Interviewer: What is the target?

Designer: Pyridoxamine 5'-phosphate oxidase from Hyphomicrobiales, possibly a single domain of it. Every structure and binding outcome here is computed rather than measured.

Interviewer: The target sequence is: MDDFHTKRMILEFLRKHTLAVIATCHRNGTPEAATVDFSVRDNLEIVFSTFKDTRKFDNLAERPGVAFVIGWNDNITVQYEGEATRVPAADIEQYQEAYLNSVPADREFIERGAVMFKATPRWIRYSDFNKEPPELIKIQF

Our starting nanobody is: QVQLQESGGGLVQPGGSLRLSCAASGTDIQVHAMGWYRQAPGKERELVASISGIGNTSYAESVEGRFTISRDNVKNTLYLQMNSLKPEDTAMYYCRDYVNNSWGQGTQVTVSS

Predicted complex (target, then binder):
């Protein structure tokens, strides 16, 4: 399967989800995880938001490294590693509109001061354990 | 096959209450972004209430404080509690699952004296 087909297949899987586990890193090296609503863009960027008084906000302010797990039902999962940064002010309207098309309930969350982030992927693995042997598909960016 | 089936609509007097149900089959909606829409005659379908995977909720300004979206994971059912109903709430109400991009067939709510 070529790179274009692989990326499209992974995008289609991610688009069937709006909830992820996010992992961020504390300054002392401790991994910290939480759930987030998310959307995915055509370029495989993940968009999510969080309040300024959360551990993930503090962690990402100093260390942009992030990991996600998406999908855990039906023996299929995606592991996604990359870097997350705040969406620049100039891009907020574009990112917010696209995000809220998938997760409209987060409108009030954002209006109350949640900060939007975008994650750029560095490495993705799609794992389908319904197959024998398991289908493992990786993208290095 | 994903199916969404609404129920609980009907005729009610102004100031009354109704609870709409959207029973889902073929998918588990527990962590899905879901919404309730309505369409009055001659008008476009509008988003009324929504709930995210982590449980954030949002409401149209016209219904805020009167309507409550919720879900029951055991019954795999989305709800819309509608209180203090007004004639302008008269519409066909539809359930939407954003993850599956699926819609129900709708349930009619009529608020009339």
């Amino acid at each position: 399967m070529d790179d274009f087909h692989t990326k499209r297949m992974i995008l289609e899987f991610l688009r069937k989800h709006t909830l992820a586990v996010i992992a961020t890193c504390h300054r002392n090296g401790t991994p910290e995880a939480a759930t987030v609503d998310f959307s995915v863009r055509d370029n495989l960027e993940i968009v999510f938001s969080t309040f300024k008084d959360t551990r993930k906000f503090d962690n990402l302010a100093e260390r942009p490294g992030v990991a996600f797990v998406i999908g855990w039902n039906d023996n299929i999962t995606v592991q996604y590693e990359g870097e997350a940064t705040r969406v620049p002010a100039a891009d907020i309207e574009q990112y917010q509109e696209a995000y809220l098309n998938s997760v409209p309930a987060d409108r009030e969350f954002i209006e109350r001061g949640a900060v939007m982030f975008k994650a750029t992927p560095r490495w993705i693995r799609y794992s389908d354990f319904n197959k024998e042997p398991p289908e493992l598909i990786k993208i290095q960016f | 096959q994903v199916q969404l089936q609404e129920s609980g609509g009907g005729l009610v007097q102004p100031g009354g209450s109704l609870r709409l149900s959207c029973a889902a089959s073929g998918t588990d909606i527990q962590v899905h972004a879901m919404g309730w829409y309505r369409q009055a005659p001659g008008k476009e379908r509008e988003l009324v209430a929504s709930i995210s995977g982590i449980g954030n909720t949002s409401y149209a300004e016209s219904v805020e404080g009167r309507f409550t979206i919720s879900r029951d994971n055991v019954k795999n059912t989305l709800y819309l509690q509608m209180n203090s109903l007004k004639p302008e709430d008269t519409a066909m109400y539809y359930c939407r699952d954003y993850v599956n991009n699926s819609w129900g067939q709708g349930t009619q709510v009529t608020v009339s004296s």

Where is the site?

Designer: It spans target residues R15 to L19, the strand from T35 to D37, loop residue N73, and a mostly helical stretch from N101 to F109. Numbering is sequential along each chain, with no antibody scheme.

Interviewer: Each variant alters the parent sequence, our best binder so far. In CDR2, S52 hydrogen-bonds to target D37. Would you keep S52→R or drop it?

Designer: Drop it; predicted binding suffers badly, and no reliable complex emerges. Arginine complements aspartate's charge, but is probably too long to replace serine here.

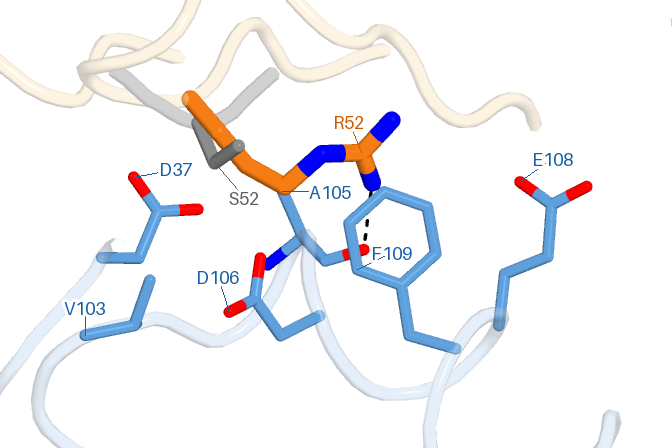
S52→R near target D37, A105 and D106, with the old side chain gray, the new one orange and target residues blue. These views use one predicted model apiece and draw its polar contacts as dashes; some don't hold up in repeat predictions, and the text doesn't count them.

Interviewer: S50, also in CDR2, rests against target P104 and A105, hydrogen-bonding to the A105 backbone. Is S50→N worse than the parent?

Designer: Yes, it is predicted to be worse. Asparagine keeps the packing but loses the hydrogen bond, and binder L47 leaves P104. Serine's short hydroxyl seems better placed.

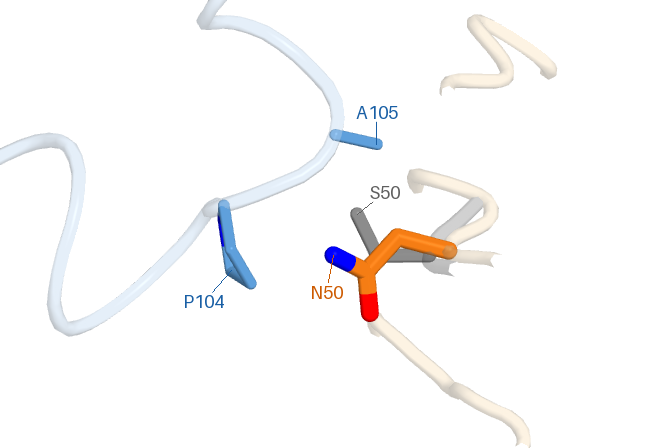
S50→N beside target P104 and A105.

Interviewer: CDR2's N56 hydrogen-bonds to target D106 and touches F109, while CDR3's Y98 lies against P104. Is N56→D with Y98→R a downgrade?

Designer: Yes, a steep predicted downgrade, without a credible binding mode. Aspartate might repel D106, though either mutation could be responsible.

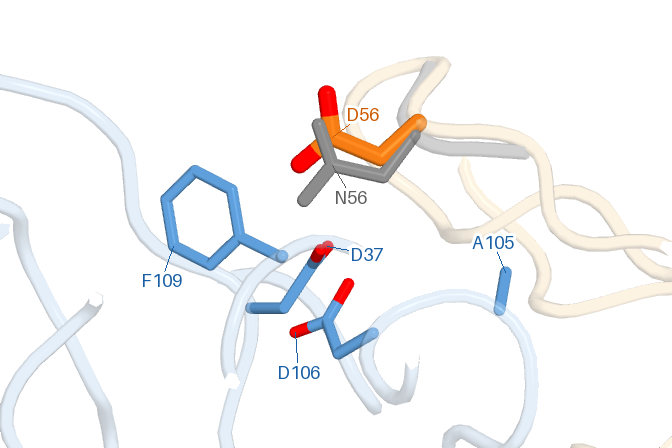
N56→D overlaid on the parent's pose, near target D106 and F109.

Interviewer: H32 in CDR1 only grazes target T18. How does H32→N stack up against the parent?

Designer: Ahead of it in the predictions, so this becomes the parent. Asparagine also just grazes T18, and binder L47 loses touch with P104, so the contacts don't explain the gain.

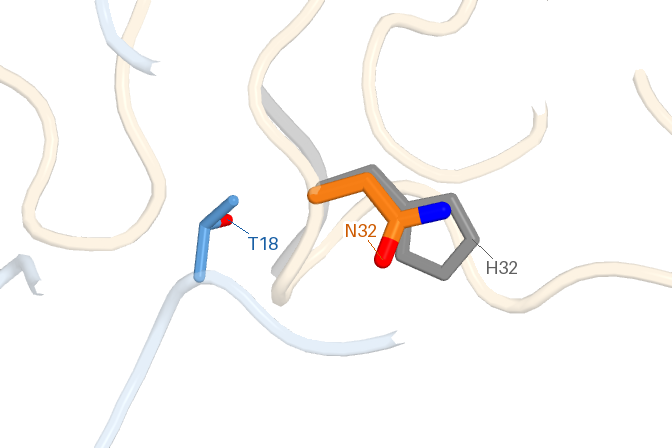
H32→N beside target T18.

Interviewer: Its neighbor A33 makes a backbone hydrogen bond to target T18. Would A33→S disrupt binding?

Designer: No, it enhances predicted binding, and we carry it forward. Serine keeps that bond, nestles against T18 and hydrogen-bonds to the target's S102 backbone, while binder L47 regains P104. The added hydroxyl plausibly helps bridge two parts of the site.

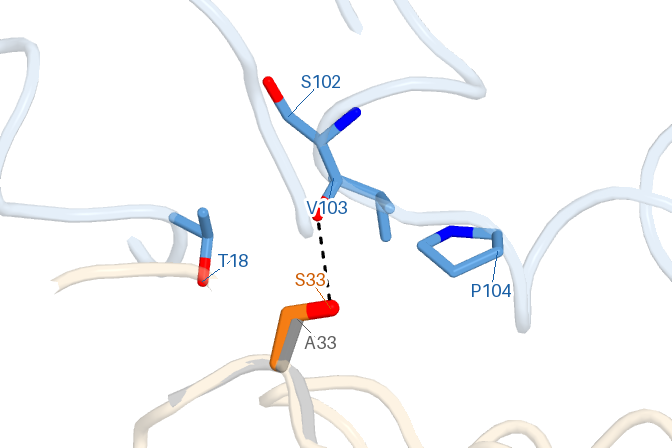
A33→S between target T18 and S102.

Interviewer: In CDR2, the G53 backbone hydrogen-bonds to target D37, and S58 touches A105. Keep or drop G53→M with S58→I?

Designer: Drop it; modelled binding falls sharply and the docking is uncertain. Both add bulk, so crowding at either position is possible.

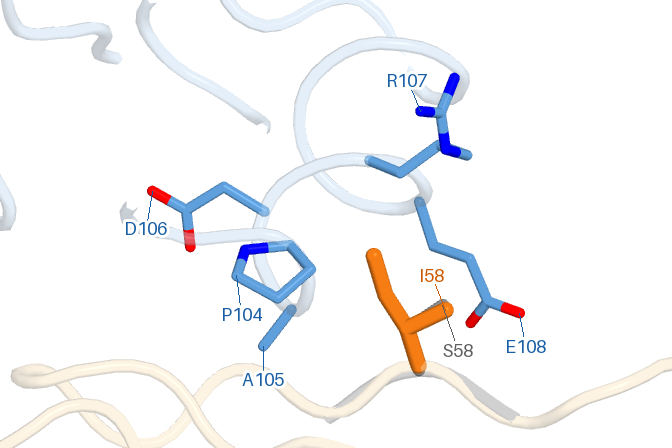
S58→I overlaid on the parent's pose, near target A105 and E108.

Interviewer: With S58 against target A105 and Y98 against P104, is S58→A plus Y98→V worse?

Designer: No, it is predicted to be better, and becomes the parent. A58 touches target A105 and E108, and V98 touches S102 and P104. Binder Y59 gains a backbone hydrogen bond to R107, and binder V99 reaches S102. Smaller nonpolar side chains may let the helix settle closer, but neither mutation earns the credit alone.

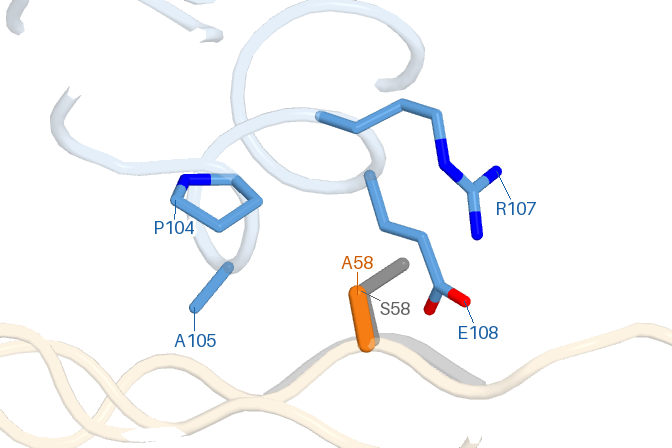
S58→A beside target A105 and E108.

Interviewer: CDR2's I54 lies along target T35, V36 and D37, with a backbone hydrogen bond to D37. Should we consider I54→P a downgrade?

Designer: Yes, a severe one by prediction, with no dependable pose. Proline lacks a backbone NH and restricts the loop's shape, which probably spoils its fit along the strand.

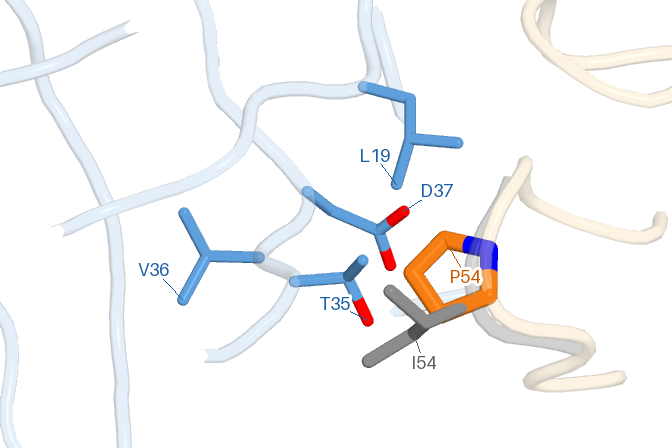
I54→P overlaid on the parent's pose, near target T35, V36 and D37.

Interviewer: I54 sits on that strand, and V98 on target S102 and P104. How does I54→D with V98→E compare?

Designer: Far behind in the modelling, which finds no convincing complex. Both put negative charge into nonpolar contacts, one beside acidic D37. Either could be costly.

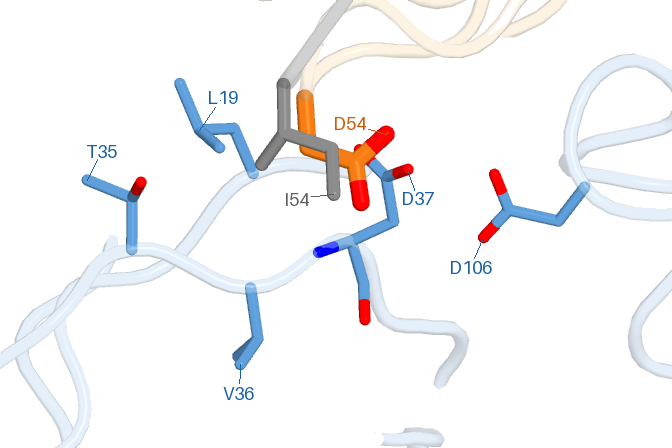
I54→D overlaid on the parent's pose, near target V36, D37 and D106.

Interviewer: G53 bonds to target D37, and N56 contacts D106 and F109. Would G53→Y with N56→W disrupt binding?

Designer: Yes, predicted binding is heavily disrupted, and the placement is unreliable. The rings may not fit, and asparagine's bond to D106 may be missed; we can't separate the effects.

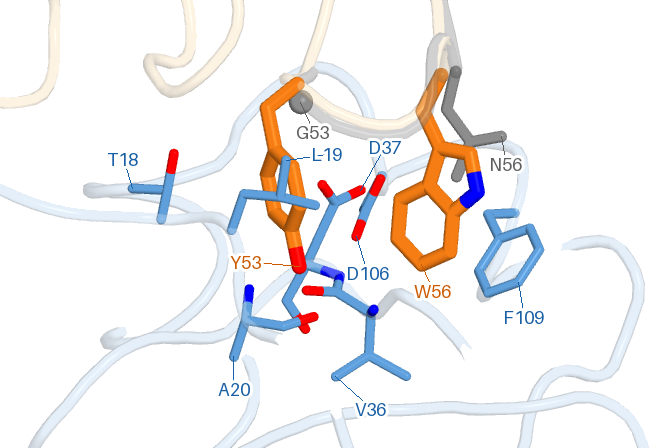
G53→Y and N56→W overlaid on the parent's pose, near target D37, D106 and F109.

Interviewer: CDR1's V31 touches target L19, and CDR3's N100 just brushes K16. Would you keep V31→T with N100→H?

Designer: Keep it as the new parent; computed binding improves. Threonine, shaped much like valine, still meets L19, and histidine now rests against K16. That fuller contact may help, but neither mutation is tested alone.

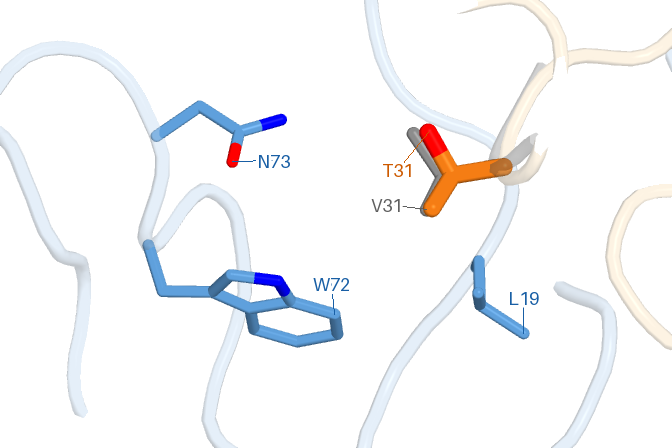
V31→T near target L19, W72 and N73.

Interviewer: N32 skims target T18, while S33 touches T18 and bonds to the S102 backbone. Is reverting both, N32→H and S33→A, worse?

Designer: Yes, much worse in the predictions. H32 bonds to the target's K16 backbone, A33 to T18, and binder T31 pairs with the T18 and L19 backbone. But the S102 bond disappears, S50 stops packing against P104 and A105, and A58 leaves E108. Extra CDR1 bonds apparently don't repay a looser hold on the helix.

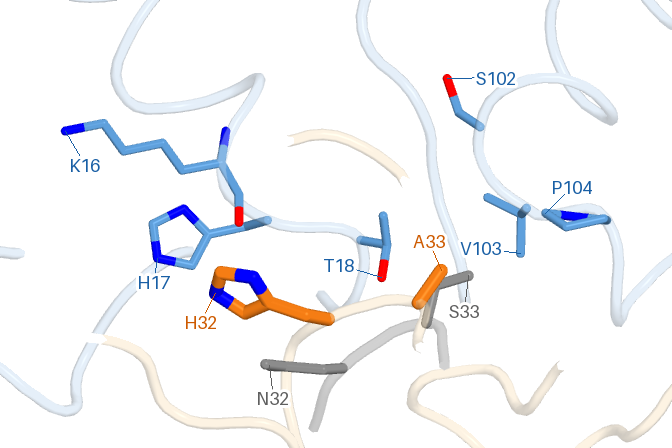
N32→H and S33→A near target K16, T18 and S102.

Interviewer: G53 meets target D37 through its backbone. Is G53→M by itself a downgrade?

Designer: Yes, a large predicted downgrade, with no trustworthy pose. Methionine alone could therefore account for the earlier result with S58→I, leaving isoleucine's effect unknown.

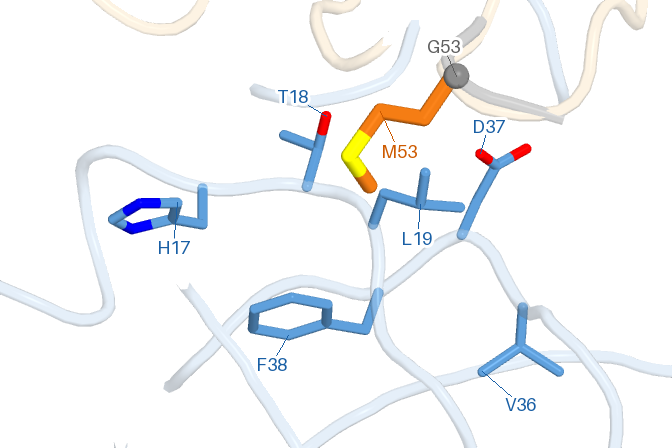
G53→M overlaid on the parent's pose, near target L19, V36 and D37.

Interviewer: How does G53→L stack up, at that same contact with target D37?

Designer: Far behind by prediction, again without a settled complex. There may be no room for a side chain, or the loop may need backbone angles that favor glycine.

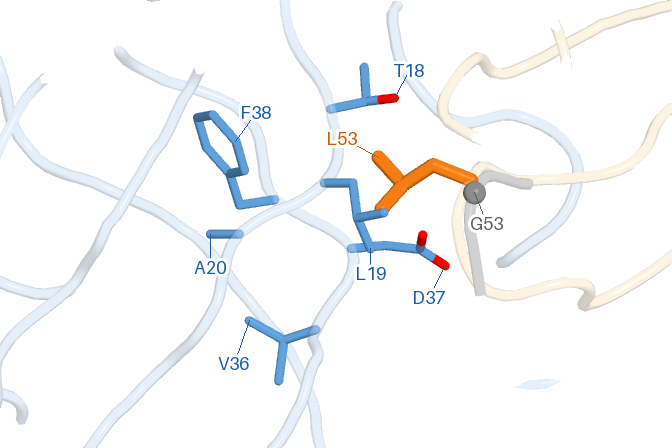
G53→L overlaid on the parent's pose, near target L19, V36 and D37.

Interviewer: S50 touches target P104 and bonds to A105, and G53 bonds to D37. Would S50→T with G53→N disrupt binding?

Designer: Yes, severely in the modelling, and no clear pose results. Losing glycine is the likely cause, given the other replacements, so we can't judge threonine.

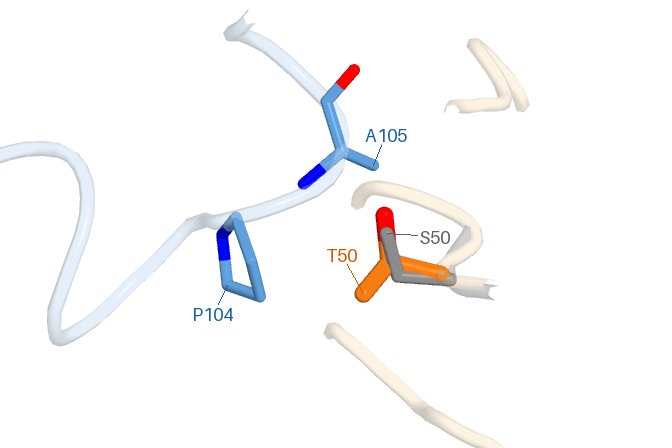
S50→T overlaid on the parent's pose, near target P104 and A105.

Interviewer: S52 hydrogen-bonds to target D37, and A58 touches A105 and E108. Keep or drop S52→G with A58→F?

Designer: Drop it; predicted binding suffers greatly. Glycine loses the D37 bond and merely grazes A105, while phenylalanine adds contact with R107. Binder I54 trades T35 and V36 for F109, and L47 leaves P104. The missing hydroxyl, the bulky ring, or both may pull CDR2 off the strand.

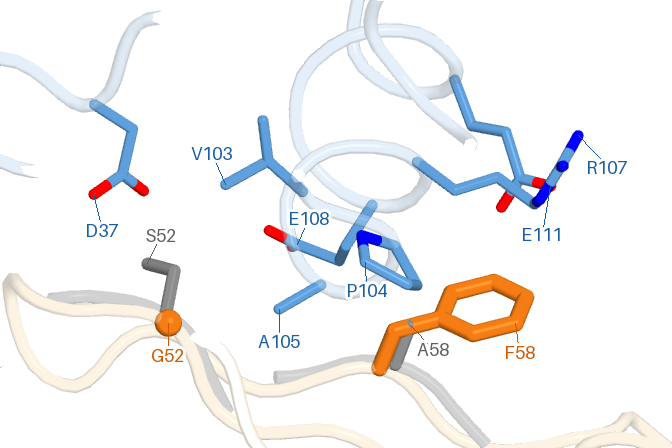
S52→G and A58→F near target D37, A105, R107 and E108.

Interviewer: V99 in CDR3 sits against target K16, T18 and S102. Is V99→L worse than the parent?

Designer: Yes, it is predicted to be worse, so valine stays. Leucine keeps those contacts and adds H17, and binder I54 gains L19. The contacts don't explain the loss.

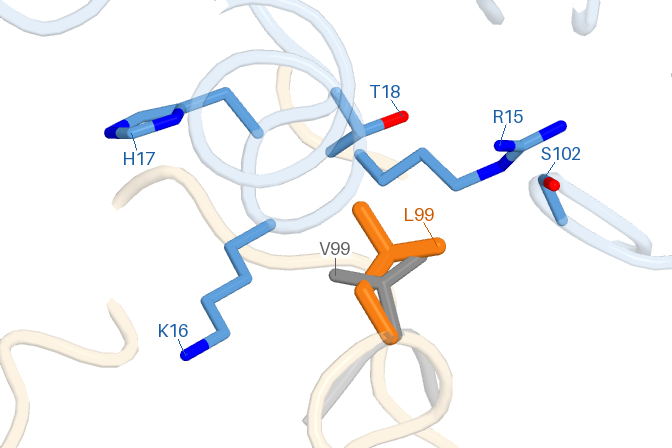
V99→L near target K16, H17, T18 and S102.

Interviewer: Which design comes out best overall?

Designer: The one carrying V31→T, H32→N, A33→S, S58→A, Y98→V and N100→H. It has a confidently modelled interface and is predicted to bind far better than the start.

Its sequence is: QVQLQESGGGLVQPGGSLRLSCAASGTDIQTNSMGWYRQAPGKERELVASISGIGNTAYAESVEGRFTISRDNVKNTLYLQMNSLKPEDTAMYYCRDVVHNSWGQGTQVTVSS

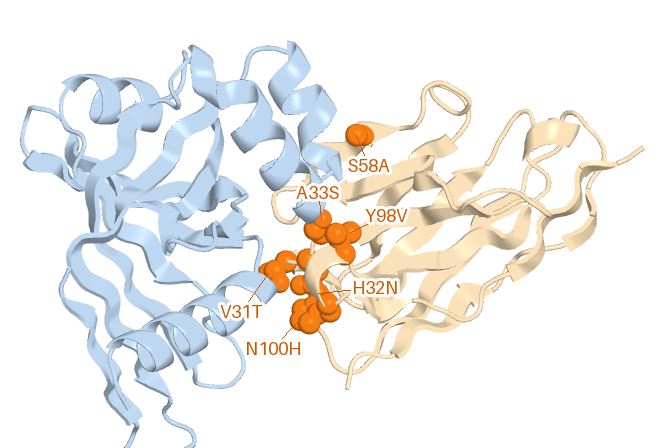
The final complex, with the target pale blue, the binder pale orange and side chains that differ from the start as orange spheres.

Interviewer: So what does this target want from a binder?

Designer: The predictions favor a compact CDR2 around target D37: a short hydroxyl at binder position 52, glycine at 53, and a nonpolar isoleucine at 54 with its backbone free to hydrogen-bond. They favor serines at 33 and 50, bonding to the target backbone at S102 and A105, and asparagine at 32 for unclear reasons. N56 bonds to target D106, though it is never changed alone.

Small nonpolar A58 and V98 are favored as a pair along the helix, as are T31 and H100 against target L19 and K16. Valine beats leucine at 99.

The predictions argue against replacing G53, arginine at 52, asparagine at 50 and proline at 54. New charges at 54, 56 and 98 look risky too, though that evidence comes from paired mutations. Close fit appears to matter more than extra contacts.